Engineer: The target is a nucleotidyl transferase AbiEii/AbiGii toxin family protein from Arachidicoccus, possibly just one domain of it.

Target sequence: MTAQSPNVPFAVRTVSPMHCLLEKMLLLHELYRIPEIPSRYIPGTSRHLYDIVHLYDKLQGEGVKIDWNLLNKLRMHRSRWLGRATTVYRESCHRKLCFIPPFRLLGPLMDDYRRLRKEVIFDPSWEFPVLIGRIQQINASLNGIQWPYLENDRHLALLTKTA

Starting minibinder: MEPSHRRYLKAFAKQVAKQLTPKQRKELKKLLKEFIDAVDSGEEDDDVAYRDFLAKLREMKKQ

Predicted starting complex, target first:
């Protein structure tokens, strides 16, 4: 039924949209939790935001639910690589994952995204603020909450307090 | 405020304004000025100021 076969082990993992989606979510979770993240880490990373929305929409359209067991396996594997990332990965579990960029990164990310749009044909493609709104909606859905449009919230605290 | 953040706020305001009345657009300008002033003062974290700005914007859109 699927195109994957048991005899191509690494290809199976690299072809899965769910695996790619979860990897990108974890990547951004880790990235956005680096205090005072250097600007040199931002170029090239806006594509992950775009890919998250694209992959999520594809999976939702196919009725595929999030594979939480796979997320946990990926999380534990990545935590070994970061050494001192136990605190970061304690917060990347179910209902605590956060891949919403903090405000200080939104400007550089928008510049990166505009370059990406010019250099690669994305039809249709969202304006950056719309893309961020979708990211916020997806992140809230994974955490089981309603999310205010375009807010950065590391869990449920902002929604329960209402500013 | 950094030039890249100003570019982001311009793009954000353009998207939000598409769905606003003229009265609401004037309020958006006031809220943006308050947010920019808060960031320039440095009295609190930029992300906190941004969340406050978004909360006020959401309240404005309700009524």
């Amino acid at each position: 039924m699927t195109a994957q076969s048991p005899n191509v082990p690494f290809a199976v993992r690299t072809v899965s949209p769910m695996h790619c989606l979860l990897e990108k979510m974890l990547l951004l979770h880790e990235l956005y939790r680096i205090p005072e993240i250097p600007s040199r880490y931002i170029p090239g990373t806006s594509r992950h935001l775009y890919d998250i929305v694209h992959l999520y929409d594809k999976l939702q359209g196919e009725g595929v639910k999030i594979d939480w067991n796979l997320l946990n396996k990926l999380r534990m594997h990545r935590s070994r690589w970061l050494g001192r990332a136990t605190t970061v990965y304690r917060e990347s579990c179910h209902r605590k994952l956060c891949f919403i960029p903090p405000f200080r990164l939104l400007g550089p990310l928008m510049d990166d995204y505009r370059r990406l749009r010019k250099e690669v044909i994305f039809d249709p493609s969202w304006e950056f603020p719309v893309l961020i709104g979708r990211i916020q909606q997806i992140n809230a859905s994974l955490n089981g909450i309603q999310w205010p449009y375009l807010e950065n919230d590391r869990h449920l605290a902002l929604l329960t307090k209402t500013a | 405020m950094e030039p890249s953040h100003r570019r982001y706020l311009k793009a954000f305001a353009k998207q939000v304004a598409k769905q606003l009345t003229p009265k609401q657009r004037k309020e958006l300008k006031k809220l943006l000025k308050e947010f920019i002033d808060a960031v320039d003062s440095g009295e609190e974290d930029d992300d906190v100021a941004y969340r406050d700005f978004l909360a006020k914007l959401r309240e404005m859109k309700k009524q």

Analyst: All structures and binding effects here are computed, not measured.

Engineer: What is the predicted net effect of Q15E, in the binder's first helix?

Analyst: A net gain in predicted binding. Like the glutamine, E15 rests against the target's E127, P129 and V130, although it now brings a negative charge close to E127, which should be unfavourable. The binder also shifts, and its H5 gains a hydrogen bond to the backbone of target F103. That repositioning may outweigh the repulsion, but the local contacts don't explain the gain. This mutant becomes the parent.

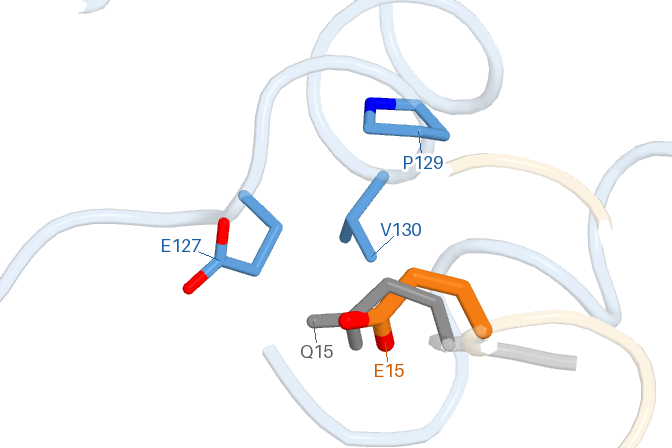
Q15E beside target E127, P129 and V130, with the old side chain gray, the new one orange and target residues blue. Throughout, dashed lines are the polar contacts of just the one model drawn; some don't hold up in repeat predictions, and the text doesn't count them.

Engineer: How does a Y8F mutant bind compared with that parent?

Analyst: It is predicted to bind about as well. Y8, in the first helix, lies against a hydrophobic patch made of the target's L106, M110, F128 and P129. Phenylalanine loses touch with P129 but keeps the rest, suggesting that the ring matters more than the hydroxyl. The parent keeps Y8.

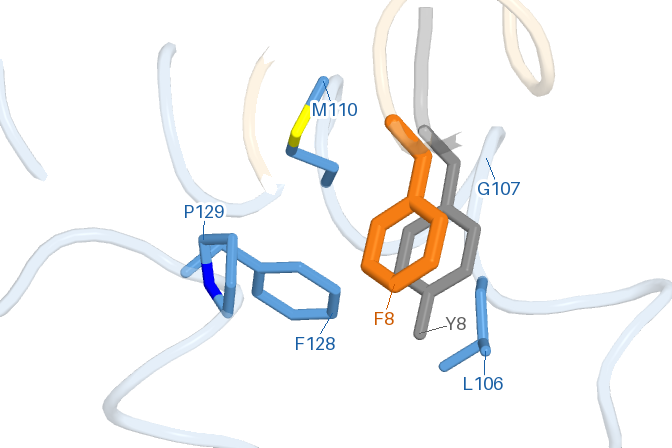
Y8F among target L106, M110, F128 and P129.

Engineer: In the third helix, which way does Y50W move binding?

Analyst: Neither way, by prediction. The tyrosine touches target F103 and L106, whereas tryptophan touches only F103, and the binder's H5 loses its hydrogen bond to the F103 backbone. The larger ring seems tolerated without offering anything extra, so Y50 stays.

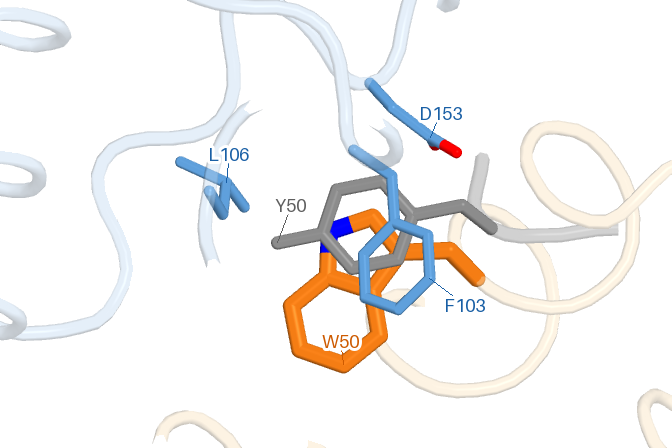
Y50W near target F103, L106 and D153.

Engineer: Weaker or stronger with R7E and D52P together?

Analyst: Far weaker in the prediction, with no reliable placement of the binder on the target. In the parent, R7 in the first helix forms a salt bridge with target D111, and glutamate would face that aspartate with a like charge. D52 has no consistent target contact, but proline could disrupt the third helix. Either swap could be responsible, and both are dropped.

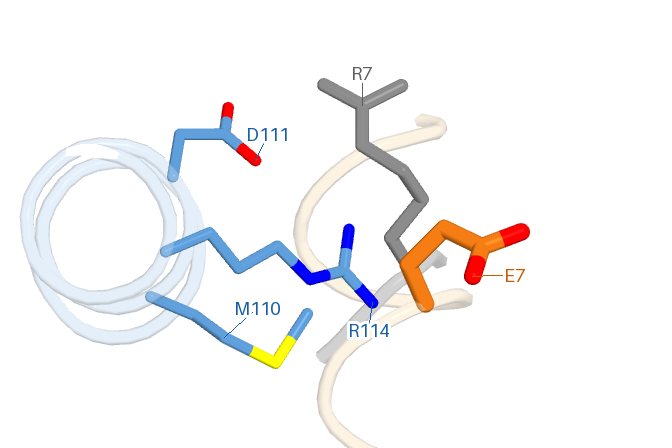
The R7E swap with target M110, D111 and R114.

Engineer: Is complex formation favoured or disfavoured by D46N?

Analyst: Neither, as modelled. D46, in the third helix, only grazes target F103, and the neutral asparagine settles more fully against it. That brings no clear benefit, and the charge appears dispensable in this pose. The parent retains D46.

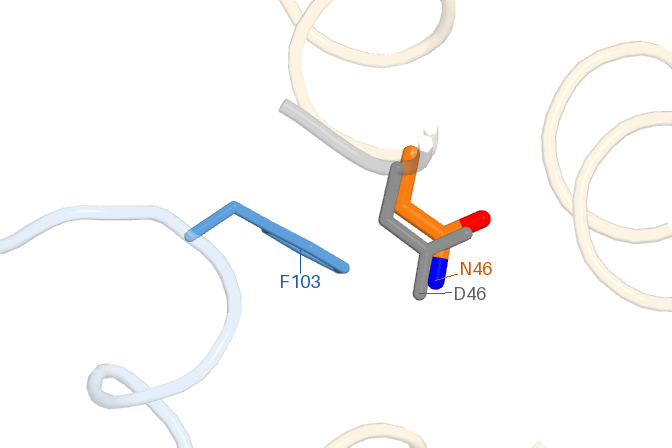
D46N next to target F103.

Engineer: What is the net effect of R7Y alone?

Analyst: A large predicted loss, and again the binder finds no dependable pose. Tyrosine cannot replace the arginine's salt bridge to target D111. With no second swap or charge reversal involved, this suggests that the positive side chain is an anchor, and that losing it could also account for the R7E and D52P result. R7 stays.

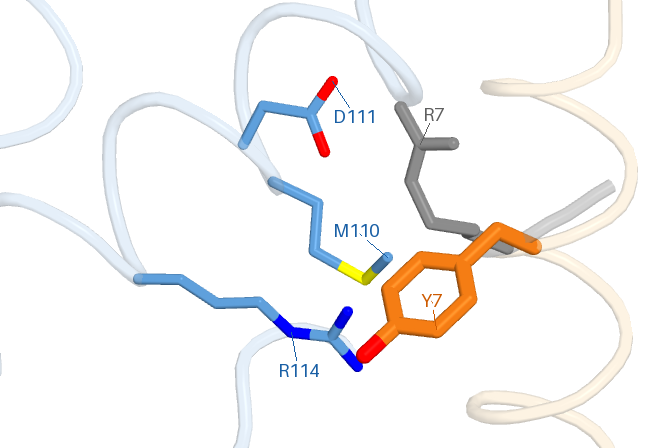
R7Y, laid onto the parent's pose, with target M110, D111 and R114.

Engineer: How does the mutant with H5D and F12L, both in the first helix, compare with the parent?

Analyst: It is predicted to bind far more tightly. H5 touched target F103 and R104 and hydrogen-bonded to their backbone. D5 gives up those hydrogen bonds, stays against F103 and forms a salt bridge with R104. The smaller L12 keeps target P129 but lets go of L159. The binder shifts, bringing its M1 and L9 onto F103 and its D46 into a salt bridge with R104.

Surrounding the arginine with acidic groups while covering the neighbouring phenylalanine is a plausible source of the gain, though the swaps come together and neither can take sole credit. Both go into the new parent.

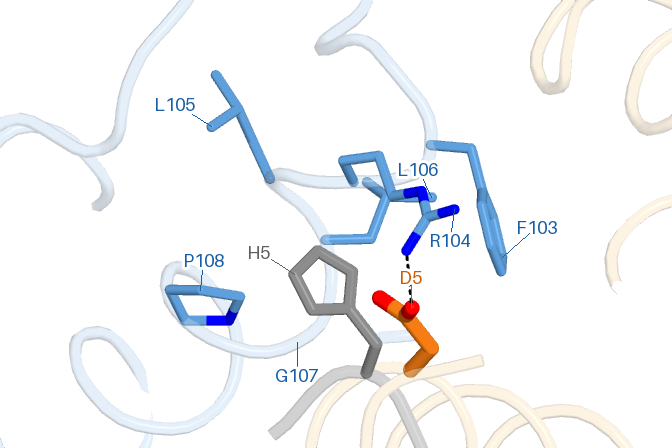
H5D beside the target stretch from F103 to P108, including R104.

Engineer: Which direction does binding take with D47N and V48I, in the third helix?

Analyst: No real change is predicted. N47 does what the aspartate did, resting on target P102 and hydrogen-bonding to the F103 backbone, a role that needs no charge. Position 48 has no lasting target contact with either side chain. The binder's L54 picks up target W147 without evident benefit, and neither swap is kept.

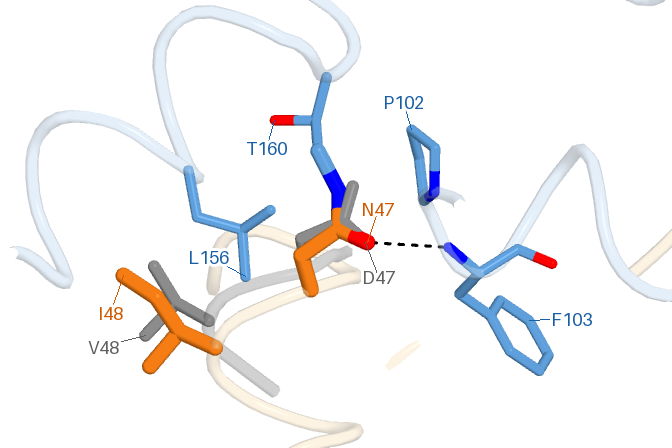
D47N and V48I with target P102, F103, L156 and T160.

Engineer: Weaker or stronger with F35I and A55E?

Analyst: Weaker, according to the prediction. F35 reaches from the second helix to target F103, and the shorter isoleucine loses that contact. A55, in the third helix, brushes target P148, while glutamate finds no regular partner. The pose moves, and both D5 and D46 lose their salt bridges to target R104. The aromatic ring may help hold that arrangement, but its effect can't be separated from that of A55E. The parent stands.

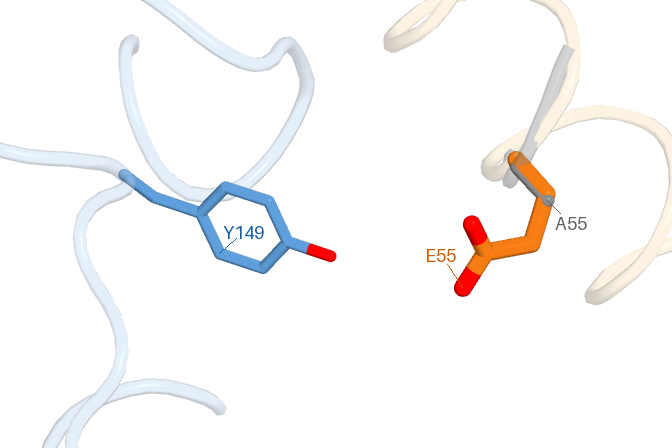
A55E near target Y149, with the old binder laid onto the new pose.

Engineer: Do E15V and D47S together favour or disfavour the complex?

Analyst: They disfavour it in the model. V15 keeps target P129 and V130 but no longer meets E127, which removes the like-charge pairing. S47 loses target P102 and the hydrogen bond to the F103 backbone, and only skims E151. The binder shifts, and D5 and D46 again part from target R104. Serine may be too short to do what aspartate and asparagine do, although valine could share the blame. Neither is carried forward.

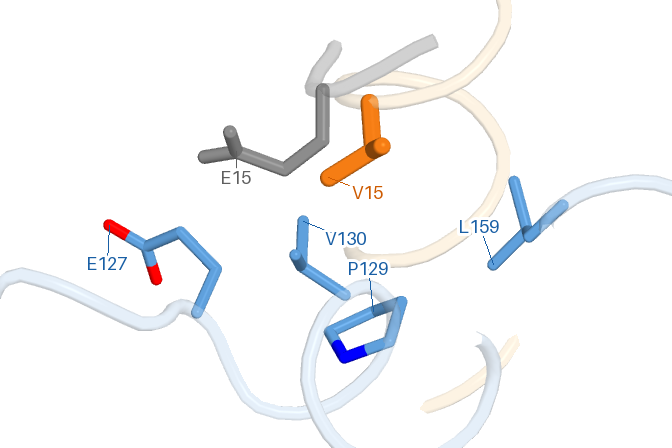
E15V with target E127, P129, V130 and L159.

Engineer: What is the net effect of pairing D47N with R58K?

Analyst: Essentially none is predicted. N47 again preserves the contact with target P102 and the bond to the F103 backbone, and now touches T160 too. Late in the third helix, R58 hydrogen-bonds to the backbone of target W147 and lies against P148. Lysine keeps only the P148 contact, hinting that the bond contributes little. The parent is unchanged.

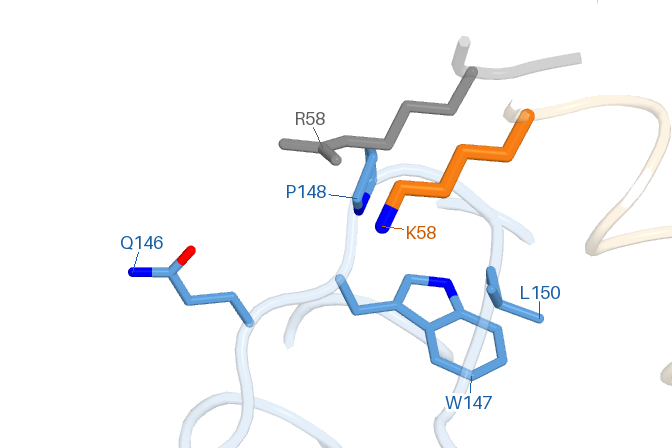
R58K beside target Q146, W147, P148 and L150.

Engineer: How does R51H bind relative to the parent?

Analyst: Much the same, as computed. In this parent R51, in the third helix, has no stable contact with the target. Histidine sets its ring against target W147, but like the earlier contact from the binder's L54, this earns no clear gain. R51 remains.

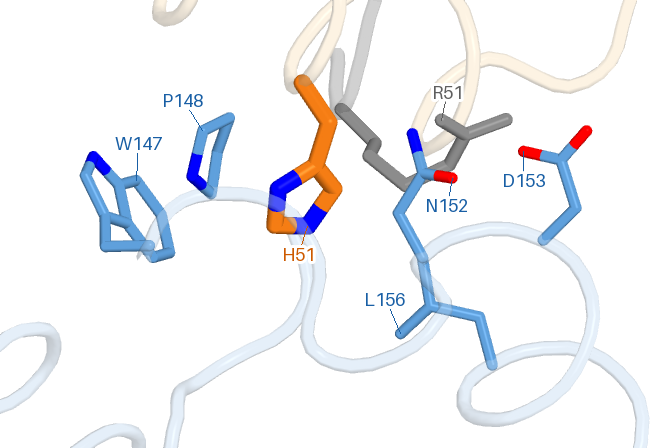
R51H near target W147, P148, N152, D153 and L156.

Engineer: Does R58A send binding up or down?

Analyst: Predicted binding stays about level. Alanine gives up both the hydrogen bond to target W147 and the contact with P148. Together with the lysine mutant, this suggests that the binder depends little on that target loop. The parent keeps R58.

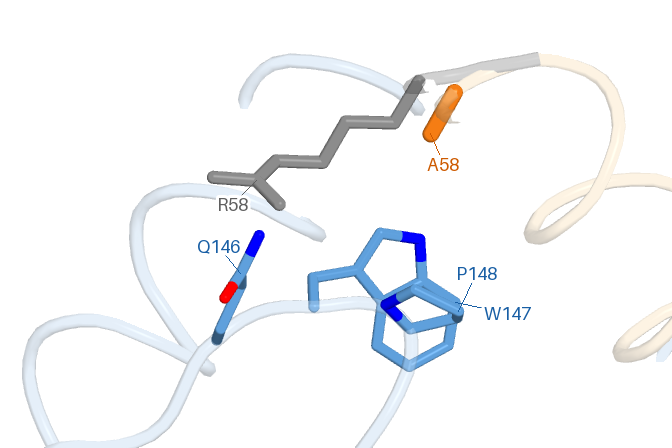
R58A opposite target Q146, W147 and P148.

Engineer: Weaker or stronger with L12F and A55K?

Analyst: Neither, in the prediction. The restored F12 sits on target P129 just as leucine does, and the long K55 lies against target P148, which alanine scarcely reached. Position 12 seems to accept either hydrophobic residue. That points toward H5D as the main source of the earlier gain, though A55K could be masking a cost here. Neither swap is adopted.

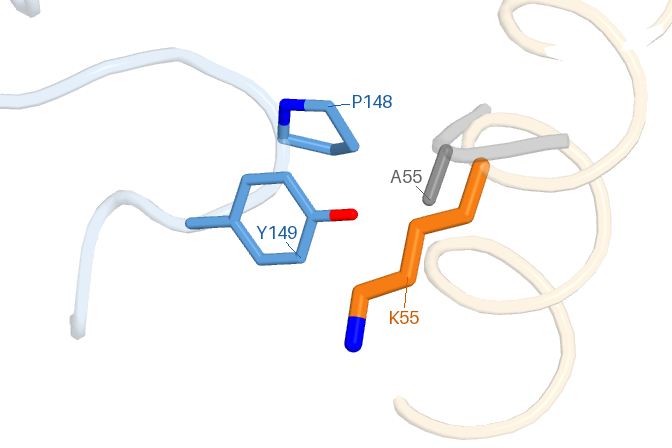
A55K next to target P148 and Y149.

Engineer: Is the complex favoured or disfavoured by Y50F?

Analyst: It is expected to form about as readily. Phenylalanine keeps the tyrosine's contacts with target F103 and L106, so the hydroxyl looks unnecessary. Every aromatic residue tried here appears able to cover F103, and Y50 stays.

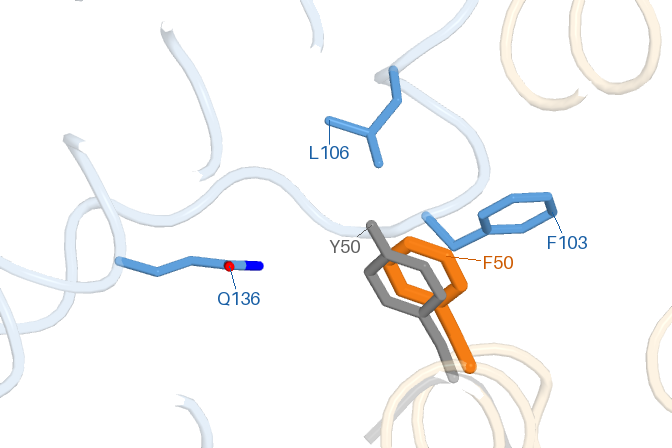
Y50F with target F103, L106 and Q136.

Engineer: What is the net effect of Y8F on the current parent?

Analyst: No appreciable effect is predicted. This time F8 keeps the whole target patch of L106, M110, F128 and P129. The result agrees across both parents, supporting a hydrophobic role for the ring. Y8 is retained.

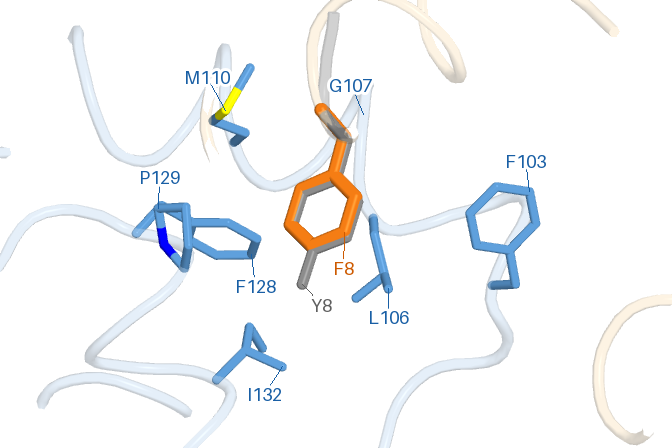
Y8F among target residues including L106, M110, F128 and P129.

Engineer: How does D46S bind compared with the parent?

Analyst: More weakly, the model predicts. Serine touches target F103 but cannot make the aspartate's salt bridge with R104. The pose shifts, the binder's D5 also loses R104, and its Y8 comes off target P129. D46N removed the same charge without cost, but in a parent where D46 was not paired with R104. The charge's value therefore seems to depend on the pose, although serine's smaller size may also matter. D46 stays.

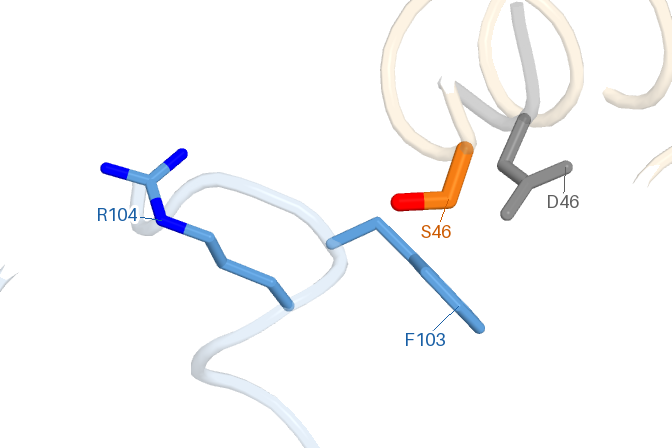
D46S beside target F103 and R104.

Engineer: Which design comes out best overall?

Analyst: The one carrying Q15E, H5D and F12L. It is predicted to bind far better than the starting design, with a confidently modelled interface.

Final sequence: MEPSDRRYLKALAKEVAKQLTPKQRKELKKLLKEFIDAVDSGEEDDDVAYRDFLAKLREMKKQ

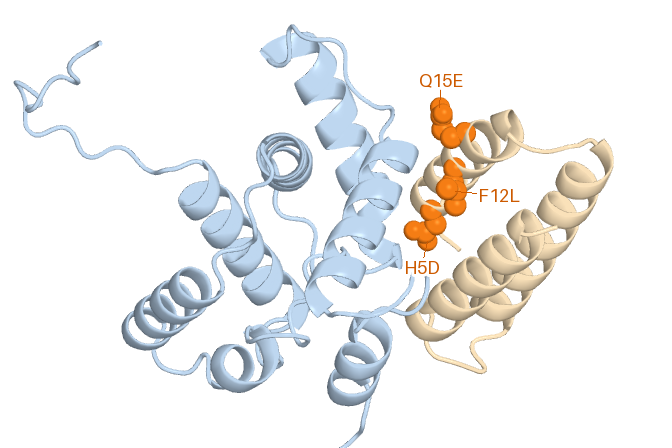
The final complex, with the target pale blue, the binder pale orange and side chains that differ from the start as orange spheres.

Engineer: What does this target want from a binder?

Analyst: The predictions favour charged partners on either side of a hydrophobic patch. Binder position 7 wants arginine facing target D111, while positions 5 and 46 want acidic side chains around target R104. Aromatic rings at 8 and 50 cover the patch, the first on the target's L106, M110, F128 and P129, the second on F103 and L106, and neither needs a hydroxyl. The binder's M1, L9 and F35 add cover on F103.

Position 47 takes aspartate or asparagine to bond with the target's F103 backbone, and position 12 takes leucine or phenylalanine against P129. Glutamate is favoured over glutamine at 15, for reasons the contacts leave unclear.

The predictions argue against replacing R7 or, once it pairs with target R104, D46. Shortening F35 or D47 is suspect too, though each was tried only alongside another swap. Extra contacts with the target's W147 and P148 loop bring no predicted gain, so the effort is better spent around its F103, R104 and D111.